Mutations in a helical minibinder against GrlR

The site on GrlR, a negative regulator from Enterobacterales, poses a problem of mixed chemistry. Its strands and loops place hydrophobic side chains, which favor burial, among charged and amide groups, which are costly to bury without a partner. A binder has to accommodate both.

Target sequence: MKDGLYHVHFKSNQQDFGAGVVTVRQGKVNGGDFGYFYQGDISEDAALLKVTRFNDQVTSVFGPVKEFMLDLKVKPVMGYHILDGHIQGRPDMQIQIHTRLLSDLV

Starting binder, 71 residues: NNAEEARRLFRRLLREAAEASLEYGDDSPEYRRSAERFFENYDFYRENMSSRELREISFDVLQEAAREQDQ

Co-folded model of the target and the binder:
Amino acid sequence: MKDGLYHVHFKSNQQDFGAGVVTVRQGKVNGGDFGYFYQGDISEDAALLKVTRFNDQVTSVFGPVKEFMLDLKVKPVMGYHILDGHIQGRPDMQIQIHTRLLSDLV
Amino acid sequence: NNAEEARRLFRRLLREAAEASLEYGDDSPEYRRSAERFFENYDFYRENMSSRELREISFDVLQEAAREQDQ
């Protein structure tokens, strides 16, 4: 994925989970939403993201865990990037992220 | 009914565009043709499908197309 500011939309078990914004700069991802922030690495075909819950009033579809890793494949399609994978160590917990470029970084 | 027809048409034409994007790229004539067919019907989808349906079905179709290319 090229450097930029991206809208991200999460889905788990085919349910709409939520949306946030991230920056991608030189293969580094940083961003968040109102309940979680995300940090990690992304290449043309893979991503490894750490997700951290910072808002104790948010109930997670991922259960009570405050911090987990996402192991994801990356595919560009129709101007979007589809990130598809699972919580690391929990292949039964599938995650999909739909990303869309919003802007260049400043 | 129109809602069922709109969902069926949306899935089919979006899937065709997504497959063309994955196989030929977004600058290809194959993608441009399929995207035009998909988008020319957009009023029909919007009139008969909720915003939630449009988003959820789009997510499913794009994900399914991407997974099947990896097979």

All structures and binding effects described here come from computation, and none has been checked by experiment. Each round mutates the template, meaning the best design so far, and is compared with it. The first template is the starting binder, which the prediction cannot place reliably on the target.

Round 1. The binder mutations D26->E, in a loop, and Y31->I, in helix 2, are together predicted to weaken binding. One lengthens an acidic side chain and the other replaces an aromatic ring with a branched aliphatic group. Neither design has a dependable pose, so contacts cannot explain the result, and both mutations are dropped.

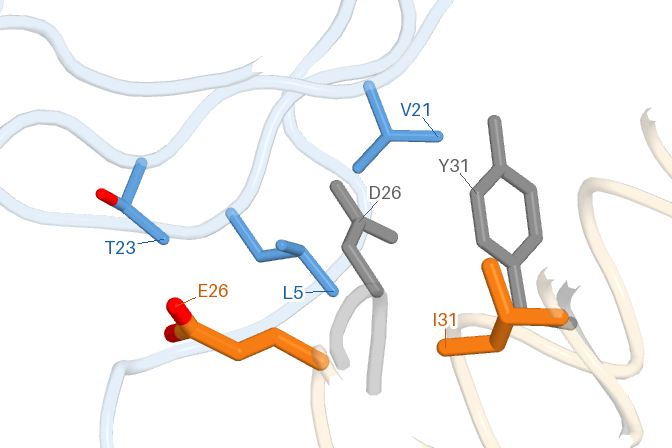
D26->E and Y31->I near target L5, V21 and T23, with the old binder laid onto the new pose, old side chains gray, new ones orange and target residues blue. Here and below, any dashes link polar atoms that lie close in one sampled model; the description keeps to bonds found in a majority of the models.

Round 2. With Q63->R in helix 3, computed binding goes down. A neutral amide becomes a longer, positively charged group, but the binder's placement stays uncertain and no contact can be blamed. The template keeps Q63.

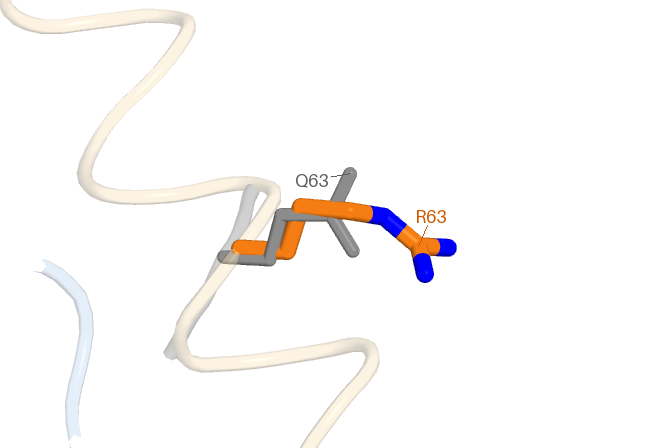
Q63->R, with the old binder laid onto the new pose and no target residue near enough to draw.

Round 3. A66->I, also in helix 3, is predicted to strengthen binding greatly. The binder now adopts a well-defined pose, with I66 resting against target K75, V77 and I82. These residues offer a nonpolar patch made of two branched side chains and the hydrocarbon stem of a lysine. Isoleucine probably fills space there that alanine's methyl group cannot reach, anchoring the helix. This variant becomes the template.

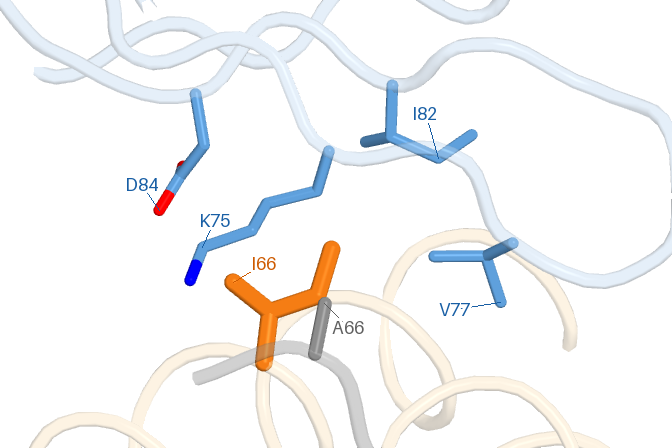
A66->I with target K75, V77, I82 and D84.

Round 4. Computed binding falls sharply with L62->H, one helical turn from I66. In the template, L62 lies against target I82 and H98; with histidine, the pose is no longer reliable. A polar, flat imidazole is likely a poor substitute for leucine beside the hydrophobic I82. L62 stays.

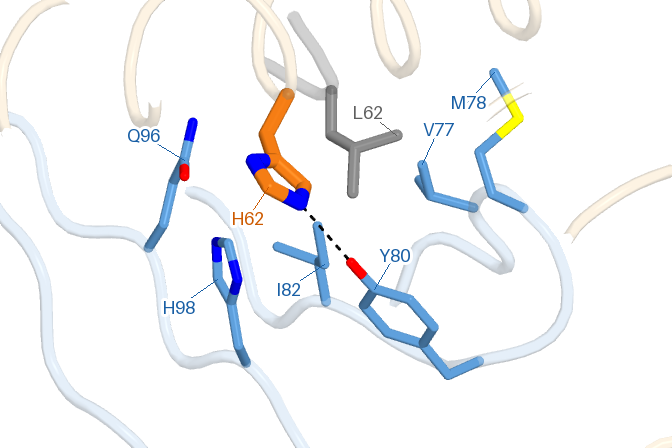
L62->H with target V77, M78, Y80, I82, Q96 and H98.

Round 5. E56->S, early in helix 3, raises computed binding. The glutamate has no consistent partner on the target, whereas the serine grazes target N13. So light a contact explains little, though a small, neutral side chain may sit beside this polar loop more easily than a long acid. S56 enters the template.

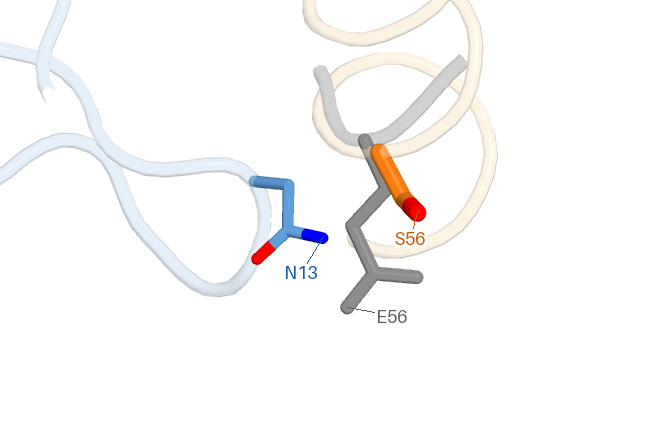
E56->S near target N13, with the old binder laid onto the new pose.

Round 6. Q63->N is predicted to weaken binding severely. In the template, Q63 forms a hydrogen bond with target Q94, while the variant has no trustworthy pose. Asparagine retains the amide but is one methylene shorter, which suggests that reach matters as well as the functional group. The mutation is discarded.

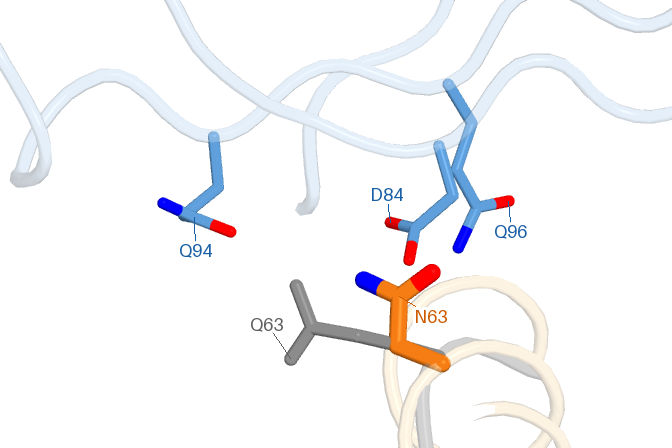
Q63->N with target D84, Q94 and Q96, the variant laid onto the earlier design's pose.

Round 7. In helix 1, L14->F lowers computed binding. Both side chains lean on target M78, and in the variant binder L62 also gains packing against target V77 and I82. The contacts therefore do not account for the decline, although a rigid ring may fit less comfortably here than leucine. The template is unchanged.

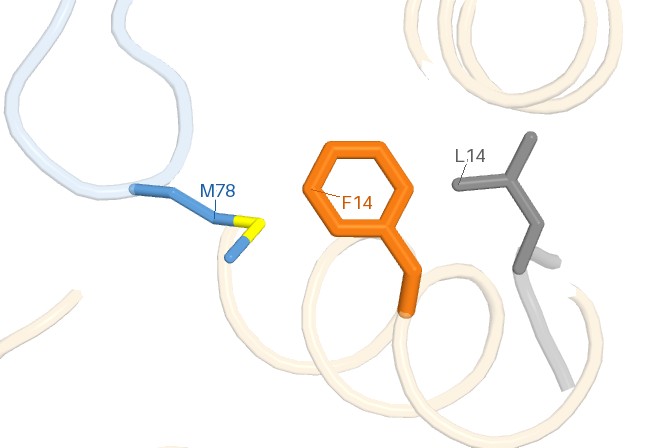
L14->F with target M78.

Round 8. When Y31->W in helix 2 is combined with L62->I in helix 3, computed binding goes down steeply. Tryptophan contacts target M78 as tyrosine does. Isoleucine keeps leucine's faint contacts with target I82, Q96 and H98 but no longer brushes M78, and binder D26 gains a hydrogen bond to the M78 backbone. These modest shifts leave the loss unexplained. The larger ring or the β-branched residue in a helix could be responsible, and neither is kept.

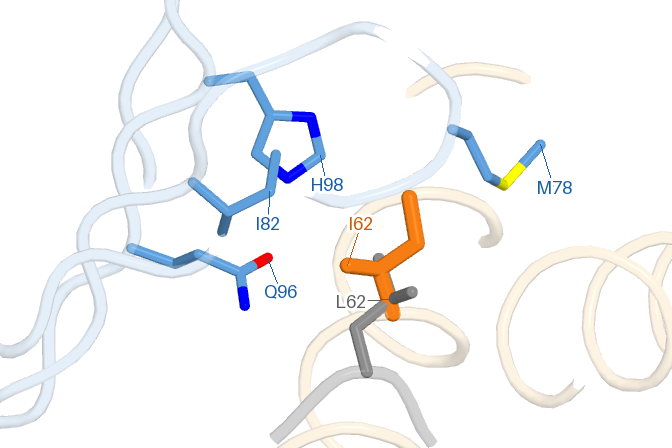
L62->I with target M78, I82, Q96 and H98.

Round 9. A17->V in helix 1 is predicted to weaken binding greatly. The alanine sits directly against target M78, and with valine the binder loses its defined placement. The likely cause is crowding, since even two extra methyl groups can be too much where a helix closely approaches its partner. A17 is retained.

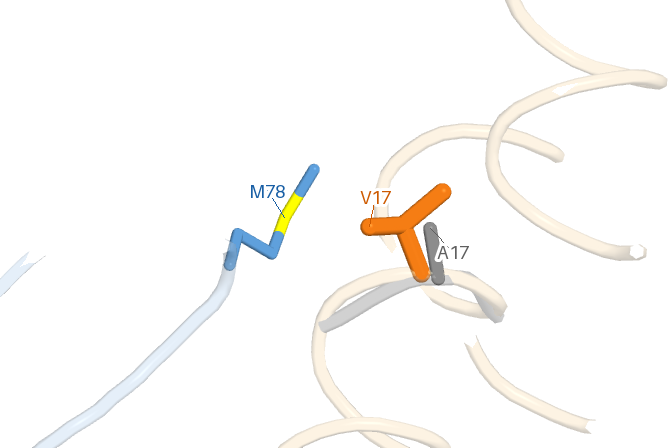
A17->V with target M78, the variant laid onto the earlier design's pose.

Round 10. F39->Y in helix 2 and R55->N in helix 3 are jointly predicted to strengthen binding. Position 39 only skims target M78 with either ring. R55 lies against target D16, whereas N55 forms a hydrogen bond with the backbone of target S12. Binder S56 and D60 also gain hydrogen bonds to target N13. A shorter polar residue may let the helix settle against this loop, but the credit cannot be divided between the mutations. Both join the template.

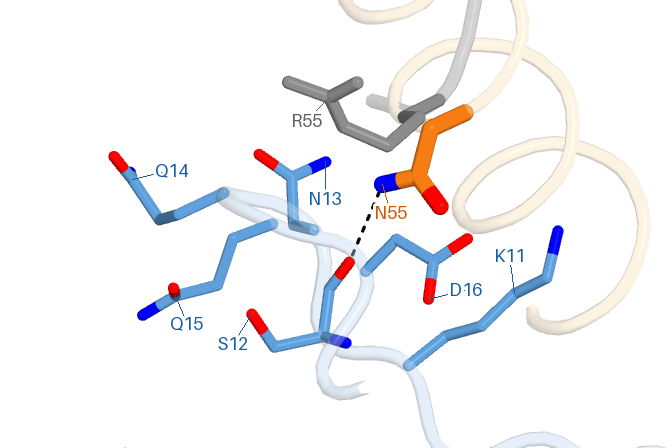
R55->N beside the target stretch from K11 to D16, including S12 and N13.

Round 11. A17->F brings a large drop in computed binding. Phenylalanine still contacts target M78, and binder L62 now does too, but binder D26 and F38 lose their packing against it. The ring appears to disturb the arrangement around the methionine. Together with the valine result, this suggests that position 17 needs to be small, and the template keeps alanine.

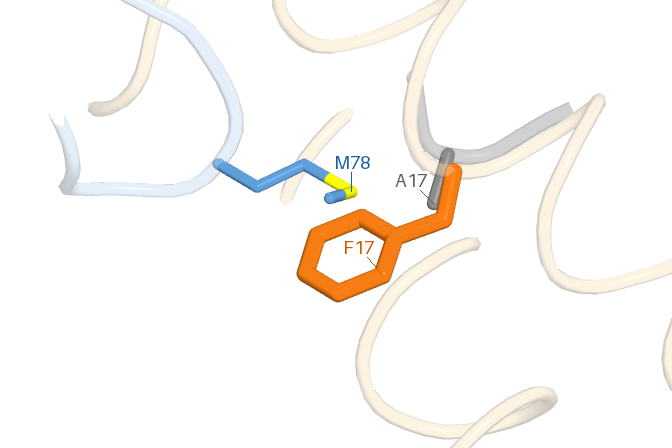
A17->F with target M78.

Round 12. Computed binding goes down sharply with D26->W in the binder's loop. The aspartate lies against target M78 and forms a hydrogen bond with the backbone of target G79. Tryptophan merely rests on G79. Binder F38 also loses its contact with M78, and binder Q69 its hydrogen bond to target K75. The bulky indole seems unable to replace a compact hydrogen-bond acceptor at this turn, and it is not carried forward.

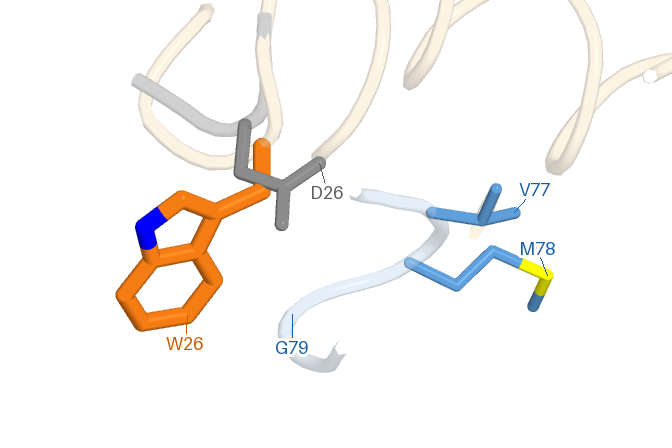
D26->W with target V77, M78 and G79.

Round 13. I66->V is predicted to weaken binding by a wide margin. Valine touches target K75 and I82 just as isoleucine does, but contacts shift elsewhere. Binder F59 gains packing on target H9 and H98, and binder D60 gains a salt bridge to target K11. Meanwhile, binder D26 and F38 come away from M78, and N55 loses its bond to the S12 backbone. As with alanine, a smaller side chain probably fills the patch too poorly to hold the binder in position. I66 stays.

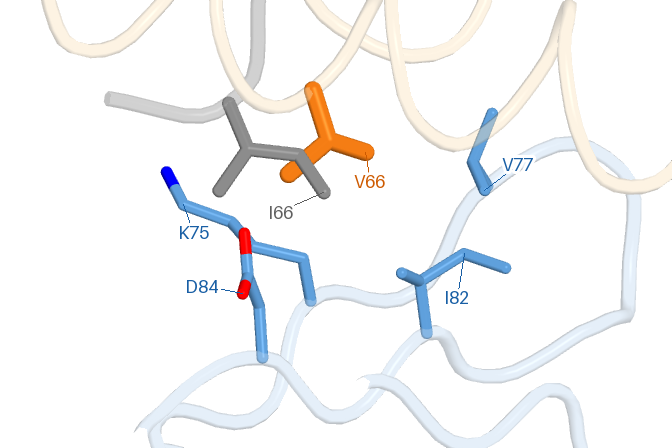
I66->V with target K75, V77, I82 and D84.

Round 14. With S21->L in helix 1, computed binding drops steeply. The serine both touches target M78 and forms a hydrogen bond with its backbone; the leucine variant cannot be placed with confidence. Leucine removes the hydroxyl and adds bulk, either of which could disrupt so close an approach. The template keeps S21.

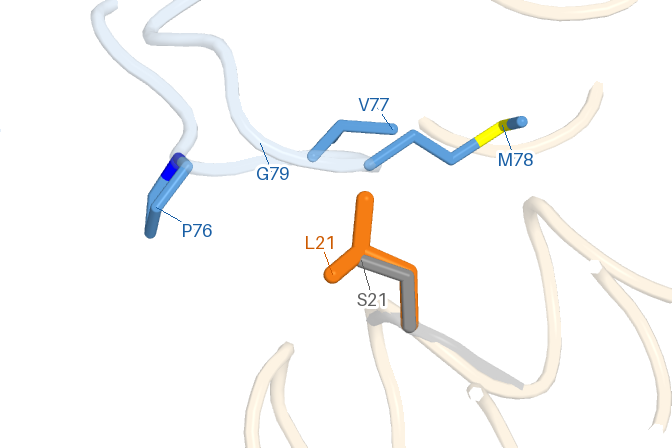
S21->L with target P76, V77, M78 and G79, the variant laid onto the earlier design's pose.

Round 15. Q63->R, now made in a template with a defined pose, is again predicted to weaken binding. The hydrogen bond from Q63 to target Q94 gives way to glancing contacts with target D84, Q94 and Q96, with no salt bridge to D84. Since the shorter asparagine also lowers computed binding, glutamine appears to offer the appropriate length and polar group, and it is retained.

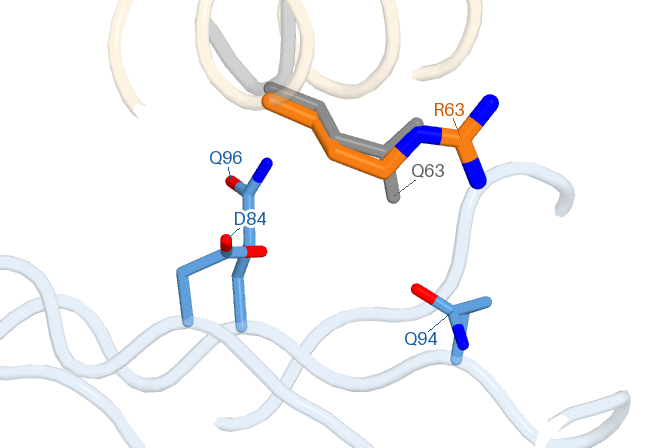
Q63->R with target D84, Q94 and Q96.

Round 16. S58->W in helix 3 causes a large fall in computed binding. The serine only brushes target K11, whereas the tryptophan lies against target Y80. Binder F59 gains contacts with target H9 and H98, and binder Q63 with target Q96. However, F59 leaves target S12, and N55 and S56 lose their hydrogen bonds to S12 and N13. The large ring seems to draw the helix away from that loop at a cost the new packing does not repay. S58 stays.

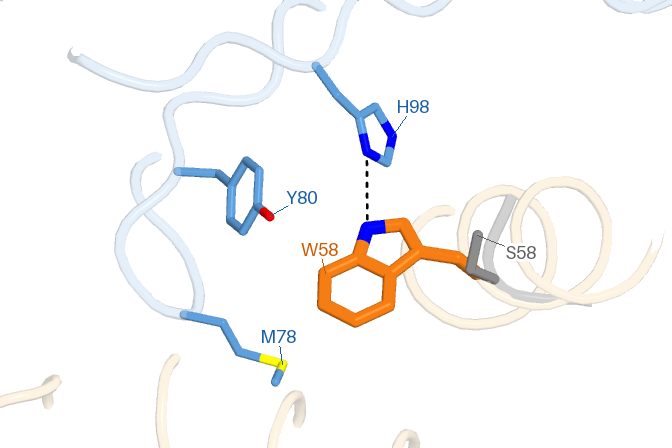
S58->W near target M78, Y80 and H98, with the old binder laid onto the new pose.

Round 17. D26->S lowers computed binding. Serine preserves the hydrogen bond to the backbone of target G79 but loses aspartate's packing on M78, and binder Q69 no longer bonds to target K75. The penalty is smaller than with tryptophan, which suggests that the backbone bond supplies part of the value of D26 and its fit against M78 another part. The mutation is not adopted.

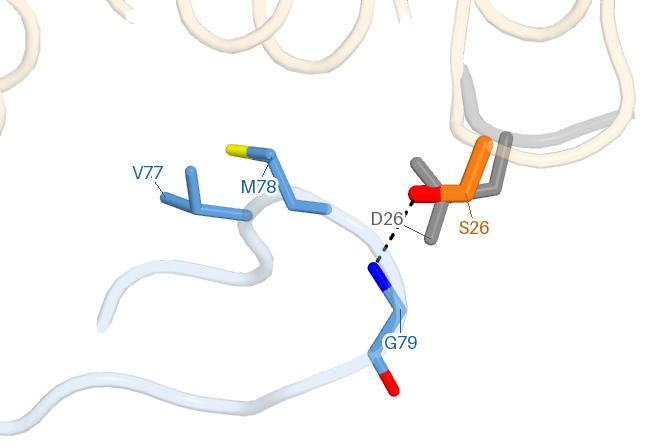
D26->S with target V77, M78 and G79.

The best design overall is the template from round 10, carrying F39->Y, R55->N, E56->S and A66->I. It has a confidently modelled interface and is predicted to bind far more strongly than the starting binder.

Final binder: NNAEEARRLFRRLLREAAEASLEYGDDSPEYRRSAERFYENYDFYRENMSSRELNSISFDVLQEAIREQDQ

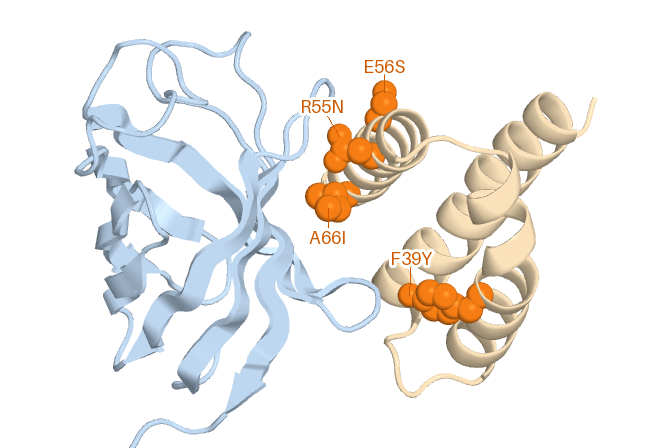
The final complex, with the target pale blue, the binder pale orange and the side chains that differ from the start shown as orange spheres.

For this target, the predictions favor a hydrophobic anchor on the strands. Binder I66 covers target K75 and I82, supported by L62 on I82 and L22 on V77. Smaller residues at position 66 and histidine at position 62 are disfavored.

They also favor a close-fitting enclosure for target M78, formed by binder L14, A17, S21, D26, Y31 and F38. Position 17 is best kept small, while positions 21 and 26 suit compact polar groups that bond to the backbone of M78 and G79. Added bulk at 14, 17, 21 or 26 is best avoided.

Along helix 3, the favored pattern pairs short polar residues with the target's loop: N55 with the S12 backbone, and S56 and D60 with N13. Position 63 prefers glutamine for target Q94. The model also places binder F59 across target K11 to N13 and Q94 to I95 and Q96, Q69 on K75, and salt bridges from R67 to D84 and from D70 to K73 and K75, although no round mutates these binder residues. Large side chains that gain new contacts at the expense of the loop's hydrogen bonds, as tryptophan does at position 58, are predicted to weaken binding.